A Helical Minibinder Against a Fungal NAD(P)-Binding Protein

A protein surface that is oily in one part and polar in another poses two chemical problems at once. Nonpolar side chains must be covered closely enough to exclude water, while polar groups need new partners if they are to give their water up. The site considered here, on an NAD(P)-binding domain-containing protein from Agaricomycetes, was of this kind, with largely nonpolar helical residues lying near strands and loops that carried threonine and asparagine. All structures and outcomes below were computed, and none was checked by experiment.

The target had the sequence: MKLLILGGTGPAGIKLVEEALAHGHTVVVYARSPGKLPESISQNAAVTVIEGQLTDVENVTRALEGVDAILSALGPGASHPGNTPLAHAYELLIAAMKQHGVKRLIALGTASIKDGSDKFSLAYTAMITGVSLFAHSAYKDIVAIGETIRGQGKELDWTIARVPILTNNDTREVVAGYVGDGVTKTTLSRAGFAAFMVEELEKNEWVKKAPLITAQ

The starting binder, a 64-residue miniprotein with two helices, had the sequence: DEDLEDRREEALAVLAYALFVRVMLRELPDFDPEDREEIMEQIEIMREGFVRFLERRRRRRRRQ

The starting binder could not be placed on the target with confidence. It served as the first baseline, meaning the best design so far, and each mutant was built from the baseline of the moment and compared with it. All substitutions were in the binder.

The first mutant combined A13T, F20L and E27H, and was computed to be unfavorable. All three lay in the first helix, where they added a branched hydroxyl side chain, removed an aromatic ring and replaced an acid with an imidazole. Neither this mutant nor its parent docked reliably, so contacts could not explain the difference. The starting design remained the baseline.

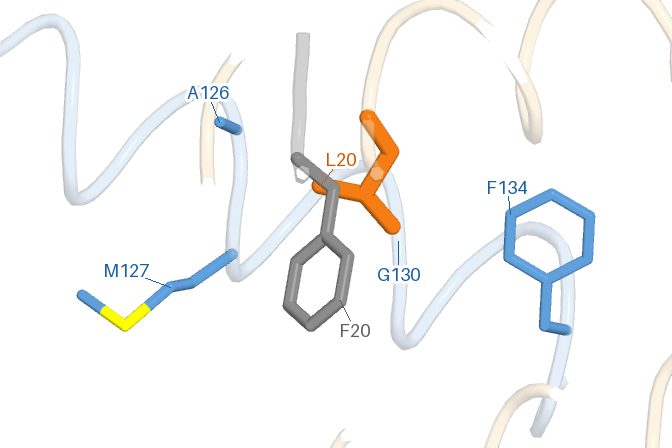
The F20L substitution is shown with target Ala126, Met127, Gly130 and Phe134, the old side chain in gray, the new one in orange and the target's residues in blue. In every panel, a dashed line is a polar contact in that particular model; a bond that most other predictions lack is treated as absent in the text.

Y17F, D35Q and M46H together gave a predicted loss. The first removed a hydroxyl from the first helix, while the others neutralized an acid and made a nonpolar side chain polar in the second helix. The binder still had no dependable position, and the loss could not be assigned to any one change. None was kept.

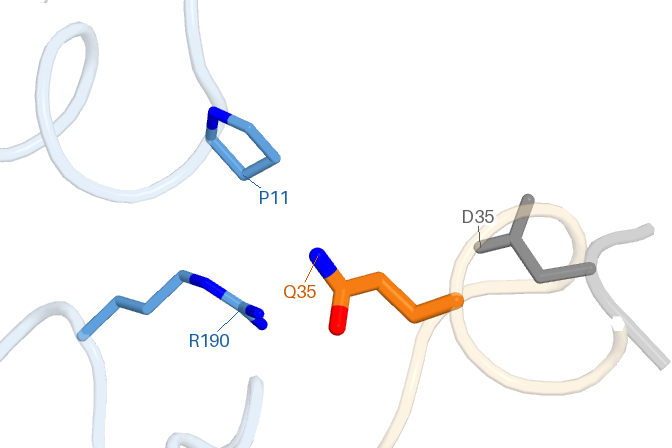
D35Q is shown with target Pro11 and Arg190, the old binder laid onto the new pose.

The single substitution F20Y was computed to be strongly favorable. The binder now took up a defined position, with Tyr20 of its first helix resting against Met127 of the target. An aromatic ring suits methionine, whose flexible, polarizable side chain can mold itself to a flat face. Phenylalanine also has such a ring, however, and no hydrogen bond to the target appeared for the added hydroxyl, so the contacts did not explain why tyrosine did so much better. This mutant became the baseline.

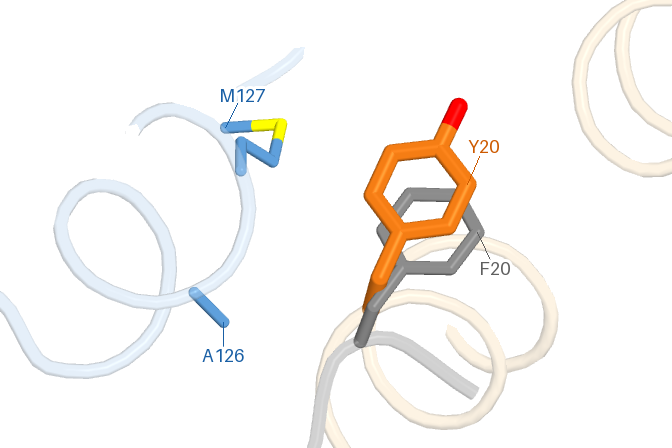
F20Y is shown with target Ala126 and Met127.

Next came E27A, which was predicted to be harmful. Binder Glu27 had lain against target Ile165, Thr186 and Thr187 and formed a hydrogen bond with Thr186, whereas alanine made no lasting contact. Binder Phe31 picked up a contact with target Thr187, but Val23, Glu34 and Phe53 lost theirs with target Met127, Asn168 and Leu133, respectively. Glutamate offers both a hydrocarbon stem for packing and a polar tip, and these distant changes suggested that it helped to position the whole binder. Glu27 was retained.

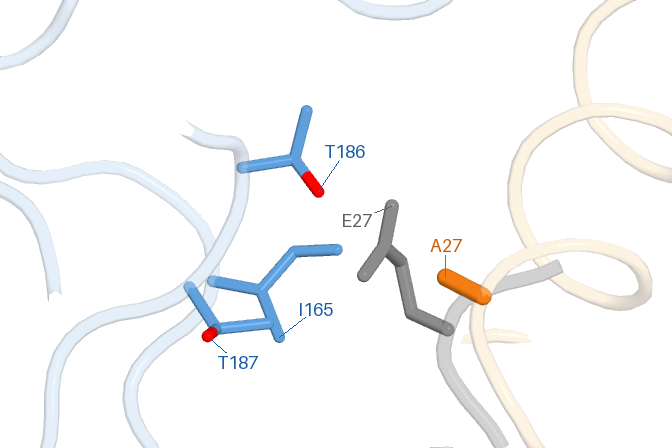
E27A is shown with target Ile165, Thr186 and Thr187.

A mutant carrying Y17D, V23A and D35A showed a large predicted loss. In the baseline, Tyr17 had packed against target Phe134, and Val23 against target Ala123 and Met127. Binder Asp35 had touched target Thr167 and formed hydrogen bonds with Asn169 and the backbone of Asn168. The mutant put a charge beside an aromatic ring, shortened a nonpolar side chain and removed a hydrogen-bond acceptor. Any of these might have cost it its defined pose, and it was set aside.

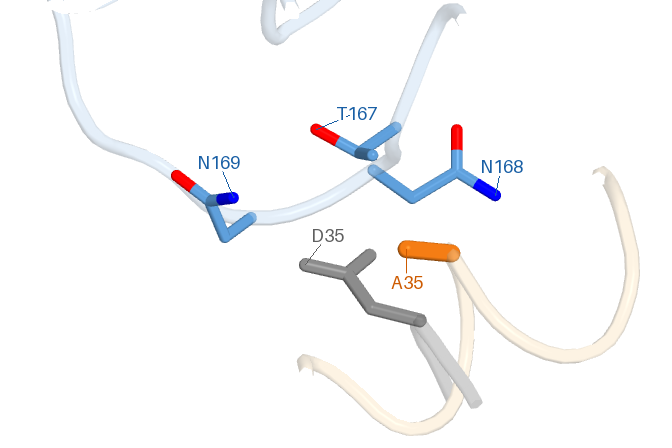
D35A is shown with target Thr167, Asn168 and Asn169, the mutant laid onto the baseline pose.

E38H was predicted to be harmless, leaving the design about level with the baseline. Glu38, in the second helix, had formed a salt bridge with target Arg190. Histidine only grazed Leu166 and Arg190, and binder Glu34 also lost its contact with target Asn168. The salt bridge therefore seemed to contribute little, as is often the case when water competes for both charges. With nothing gained, the baseline stood.

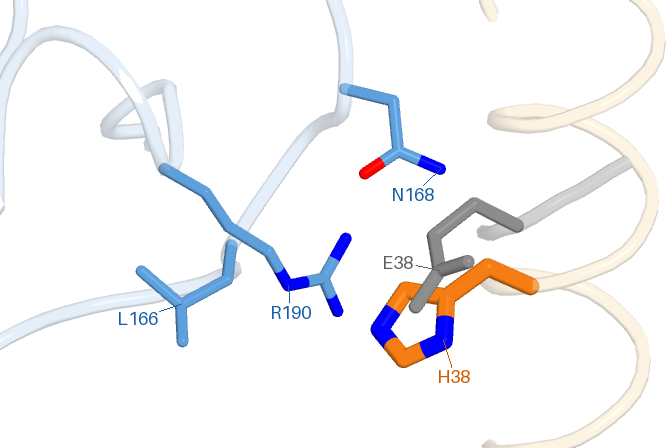
E38H is shown with target Leu166, Asn168 and Arg190.

The combination of A13R, E27D and D32H was computed to be strongly unfavorable. Binder Ala13 had sat against target Phe134, where a long, charged arginine might be hard to accommodate. Aspartate kept the charge of Glu27 but had less reach toward target Thr186. Asp32, in the binder's loop, had only brushed target Asn169. The first two changes were thus the likelier causes, although the mutant no longer docked reliably and did not separate them. It was discarded.

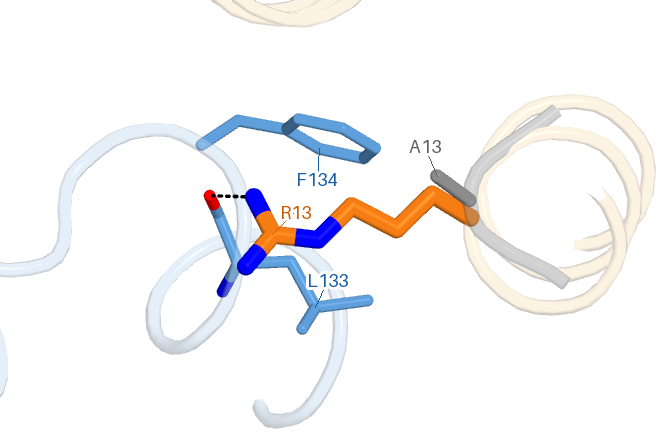
A13R is shown with target Leu133 and Phe134.

Y20G, V23S and M24F, clustered in the first helix, were predicted to be very harmful. The original side chains had covered target Met127, Ala123 and Ile165. Glycine removed the ring and tends to destabilize helices, serine made a nonpolar contact smaller and more polar, and phenylalanine put a rigid ring where a flexible chain had met Ile165. No clear pose survived these combined changes, and the baseline was unchanged.

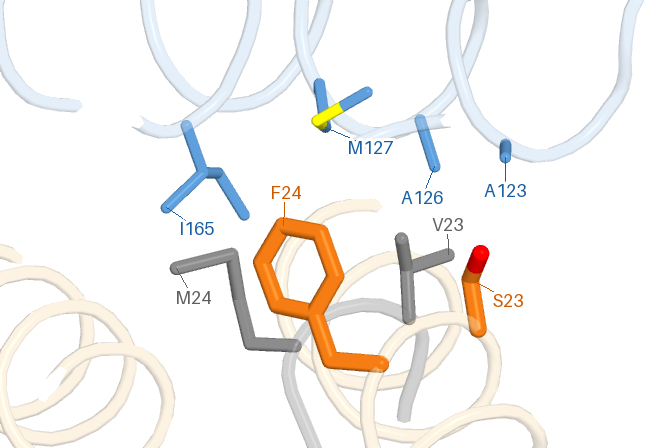
V23S and M24F are shown with target Ala123, Ala126, Met127 and Ile165.

With Y20S, E34Q and F50N, the result was a large predicted loss. Serine kept a hydroxyl at position 20 but lacked the ring that had met target Met127. In the second helix, Glu34 had touched target Asn168, and Phe50 had packed against target Phe134. Replacing aromatic rings with small polar groups plausibly left the target's nonpolar surface uncovered, though a role for E34Q could not be excluded. The mutant lacked a dependable pose and was dropped.

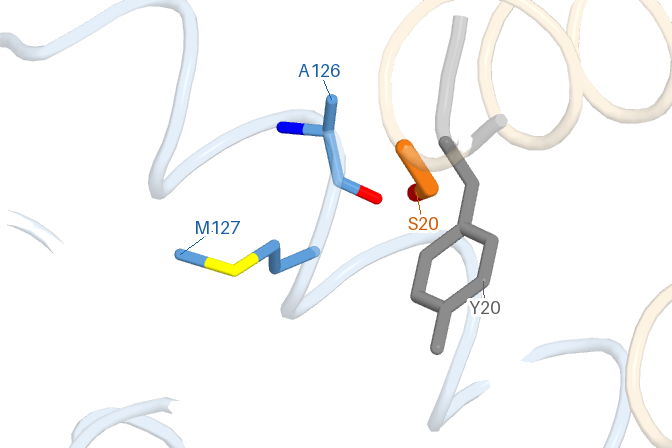
Y20S is shown with target Ala126 and Met127.

Y20K, made alone, was computed to be strongly unfavorable. The contact with target Met127 disappeared along with any reliable placement of the binder. Lysine has a long hydrocarbon stem, but it is charged and offers no flat face. Taken with the earlier variants, this suggested that position 20 needed the particular combination of ring and hydroxyl found in tyrosine, which was kept.

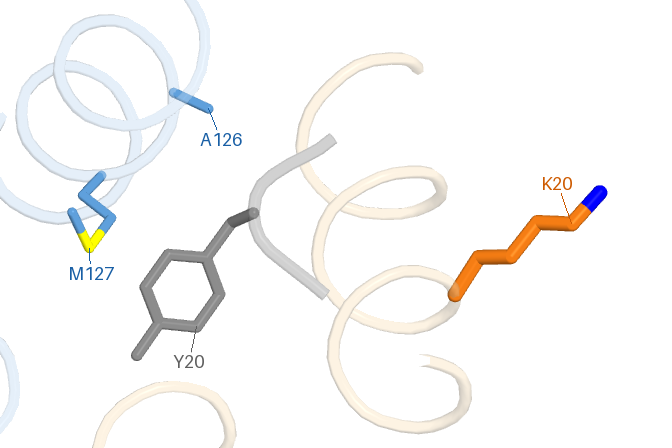
Y20K is shown with target Ala126 and Met127, the mutant laid onto the baseline pose.

The substitution M24L was predicted to be very harmful. Binder Met24 had packed against target Ile165, and with leucine the binder had no well-defined position. The two residues are similar in size and both nonpolar, but leucine is branched and shorter. The contact may have depended on methionine's reach and flexibility, a reading also consistent with the earlier mutant containing M24F. Met24 stayed.

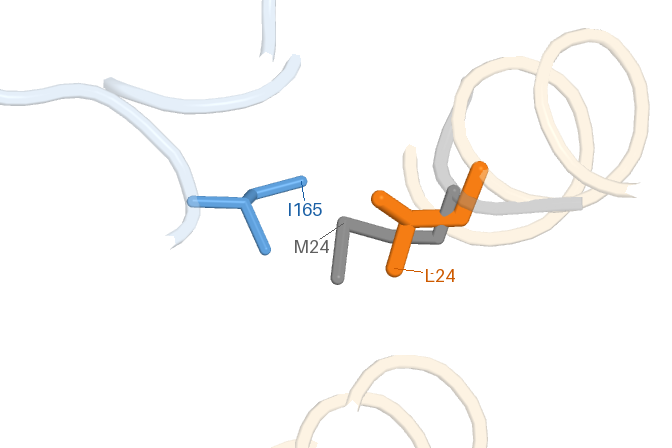
M24L is shown with target Ile165.

A13S, Y17E and F50I together produced a large predicted loss. All three original side chains had touched target Phe134, two from the first helix and one from the second. The mutant offered that ring a hydroxyl, a carboxylate and a branched aliphatic group, and it could not be placed with confidence. The result suggested that Phe134 was best surrounded by nonpolar and aromatic groups, without showing which change mattered most. The baseline was retained.

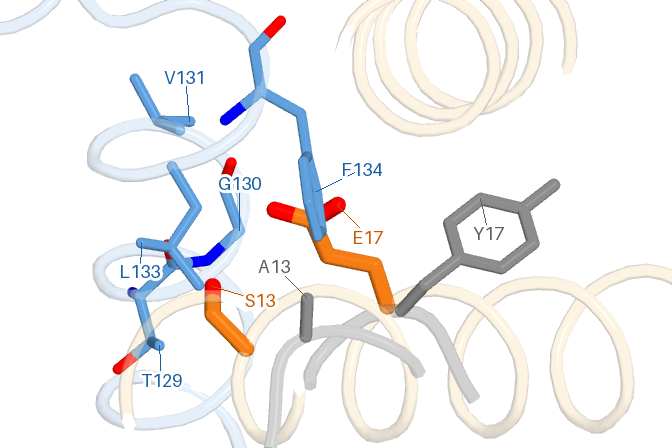
A13S and Y17E are shown with target Thr129, Gly130, Val131, Leu133 and Phe134, the mutant laid onto the baseline pose.

F53Y, in the second helix, was predicted to be helpful. Tyrosine packed against target Leu133 and Phe134, just as phenylalanine had. Its hydroxyl may have suited a partly exposed edge of the nonpolar patch, but the unchanged contacts gave no direct explanation. This mutant, carrying both F20Y and F53Y, became the baseline.

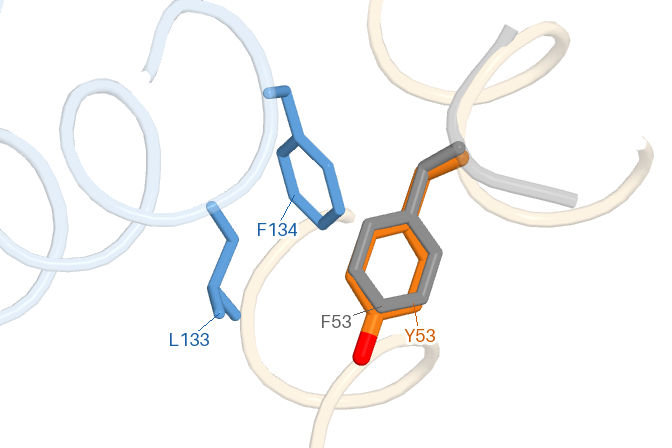
F53Y is shown with target Leu133 and Phe134.

The mutant with Y17F, E37A and E38N was computed to be favorable. Phe17 preserved the aromatic contact with target Phe134, and position 37 had no lasting target contact before or after. In the current baseline, Glu38 had formed a hydrogen bond with target Asn168 as well as the salt bridge with Arg190. Asn38 gave these up and bonded to the backbone of target Leu166, a partner well suited to an amide that can both donate and accept. Binder Glu34 gained a hydrogen bond to target Asn168, and binder Ala16 came against target Phe134. No single substitution could be credited, and all three were carried into the new baseline.

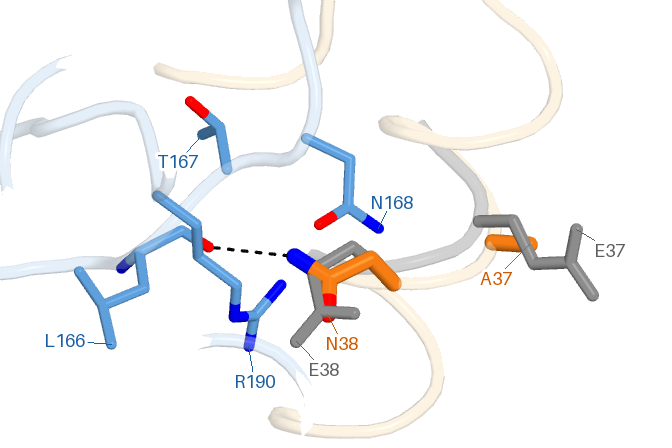
E38N and E37A are shown with target Leu166, Thr167, Asn168 and Arg190.

A13M, E34D and D35K were together predicted to be very harmful. Methionine added bulk where Ala13 met target Phe134, and aspartate shortened the side chain that had bonded to target Asn168. Binder Asp35 had packed against target Thr167 and Asn168, with hydrogen bonds to the backbone of Asn168 and to the backbone and side chain of Asn169. A short carboxylate is well suited to accepting bonds from a loop's amide groups, a role that lysine cannot fill. The pose was lost, possibly for several of these reasons, and the mutant was not kept.

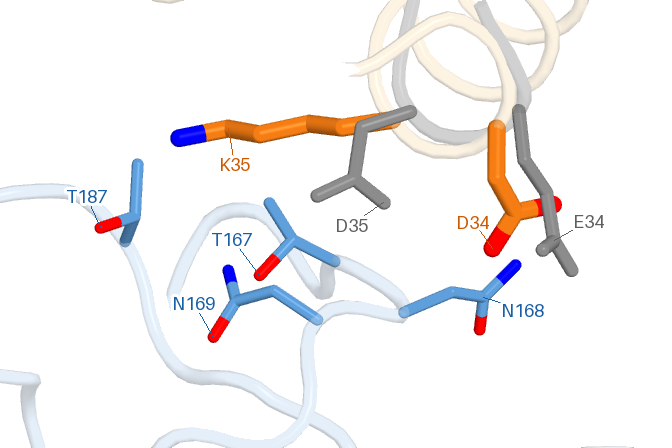
D35K and E34D are shown with target Thr167, Asn168, Asn169 and Thr187, the mutant laid onto the baseline pose.

For F17L, E27Q and F50W, the computation gave a large predicted loss. The binder still docked, but Leu17 scarcely reached target Phe134, while Trp50 continued to pack against it. Gln27 kept glutamate's contacts with target Ile165 and Thr187 and its hydrogen bond with Thr186. Elsewhere, binder Glu34 stopped packing on target Asn168, and Asp35 lost its bond to the backbone of Asn169. A smaller side chain and a larger one around Phe134 may have shifted the binder, although the missing charge at position 27 could also have mattered. The baseline held.

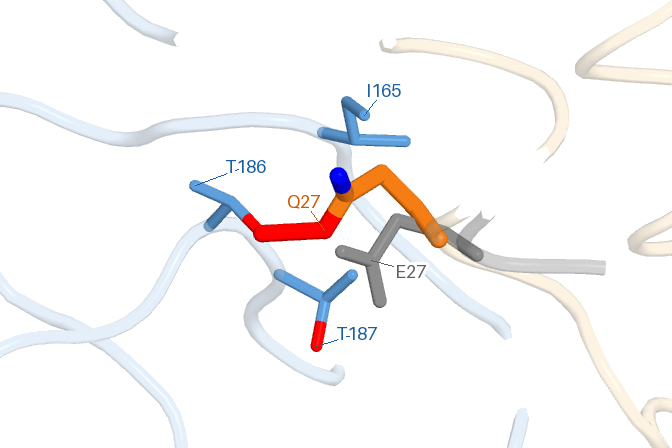
E27Q is shown with target Ile165, Thr186 and Thr187.

L19A was predicted to be harmless, with no appreciable change either way. Leucine and alanine at this first-helix position both made only glancing contact with target Ala126, so the larger side chain apparently added little to the interface. Leu19 was left in place.

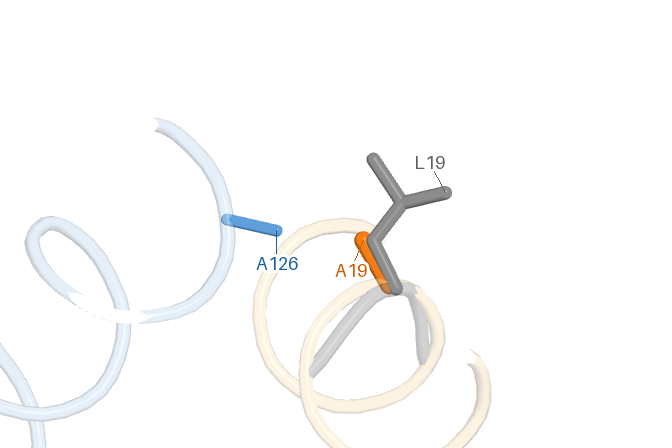
L19A is shown with target Ala126.

The best design overall carried Y17F, F20Y, E37A, E38N and F53Y. It was computed to be far more favorable than the starting binder and had a confidently predicted interface.

Its sequence was: DEDLEDRREEALAVLAFALYVRVMLRELPDFDPEDRANIMEQIEIMREGFVRYLERRRRRRRRQ

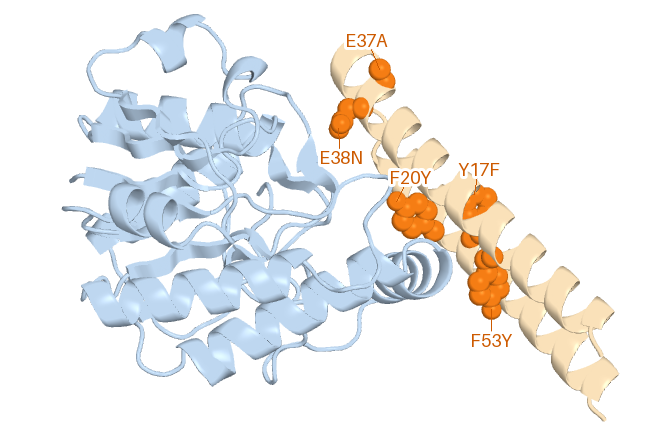
The whole final complex is shown with the target in pale blue, the binder in pale orange and the side chains that differ from the start as orange spheres.

On the target's nonpolar surface, the predictions favored a close-fitting hydrophobic cover. Target Phe134 was surrounded by binder Ala13 and Ala16, the aromatic rings of Phe17, Phe50 and Tyr53, and Met46. Met46 also covered target Gly130, Val131 and Ala135, while binder Ile45 met target Ala78, although neither was tested alone. The clearest single preferences were for tyrosine at position 20 against target Met127, methionine at 24 against Ile165 and tyrosine at 53 beside Leu133 and Phe134. Binder Val23 completed the cover over target Ala123 and Met127.

On the polar side, the predictions favored side chains with the right reach for hydrogen bonding: Glu27 to target Thr186, Glu34 and Asp35 to the Asn168 and Asn169 loop, and Asn38 to the backbone of Leu166. The salt bridge to Arg190 and the bulk of binder Leu19 appeared dispensable. Single substitutions argued against lysine at position 20, leucine at 24 and alanine at 27. Less directly, the combined mutants argued against polar or charged groups around Phe134, bulk at position 13, a shorter side chain at 34 and loss of the carboxylate at 35.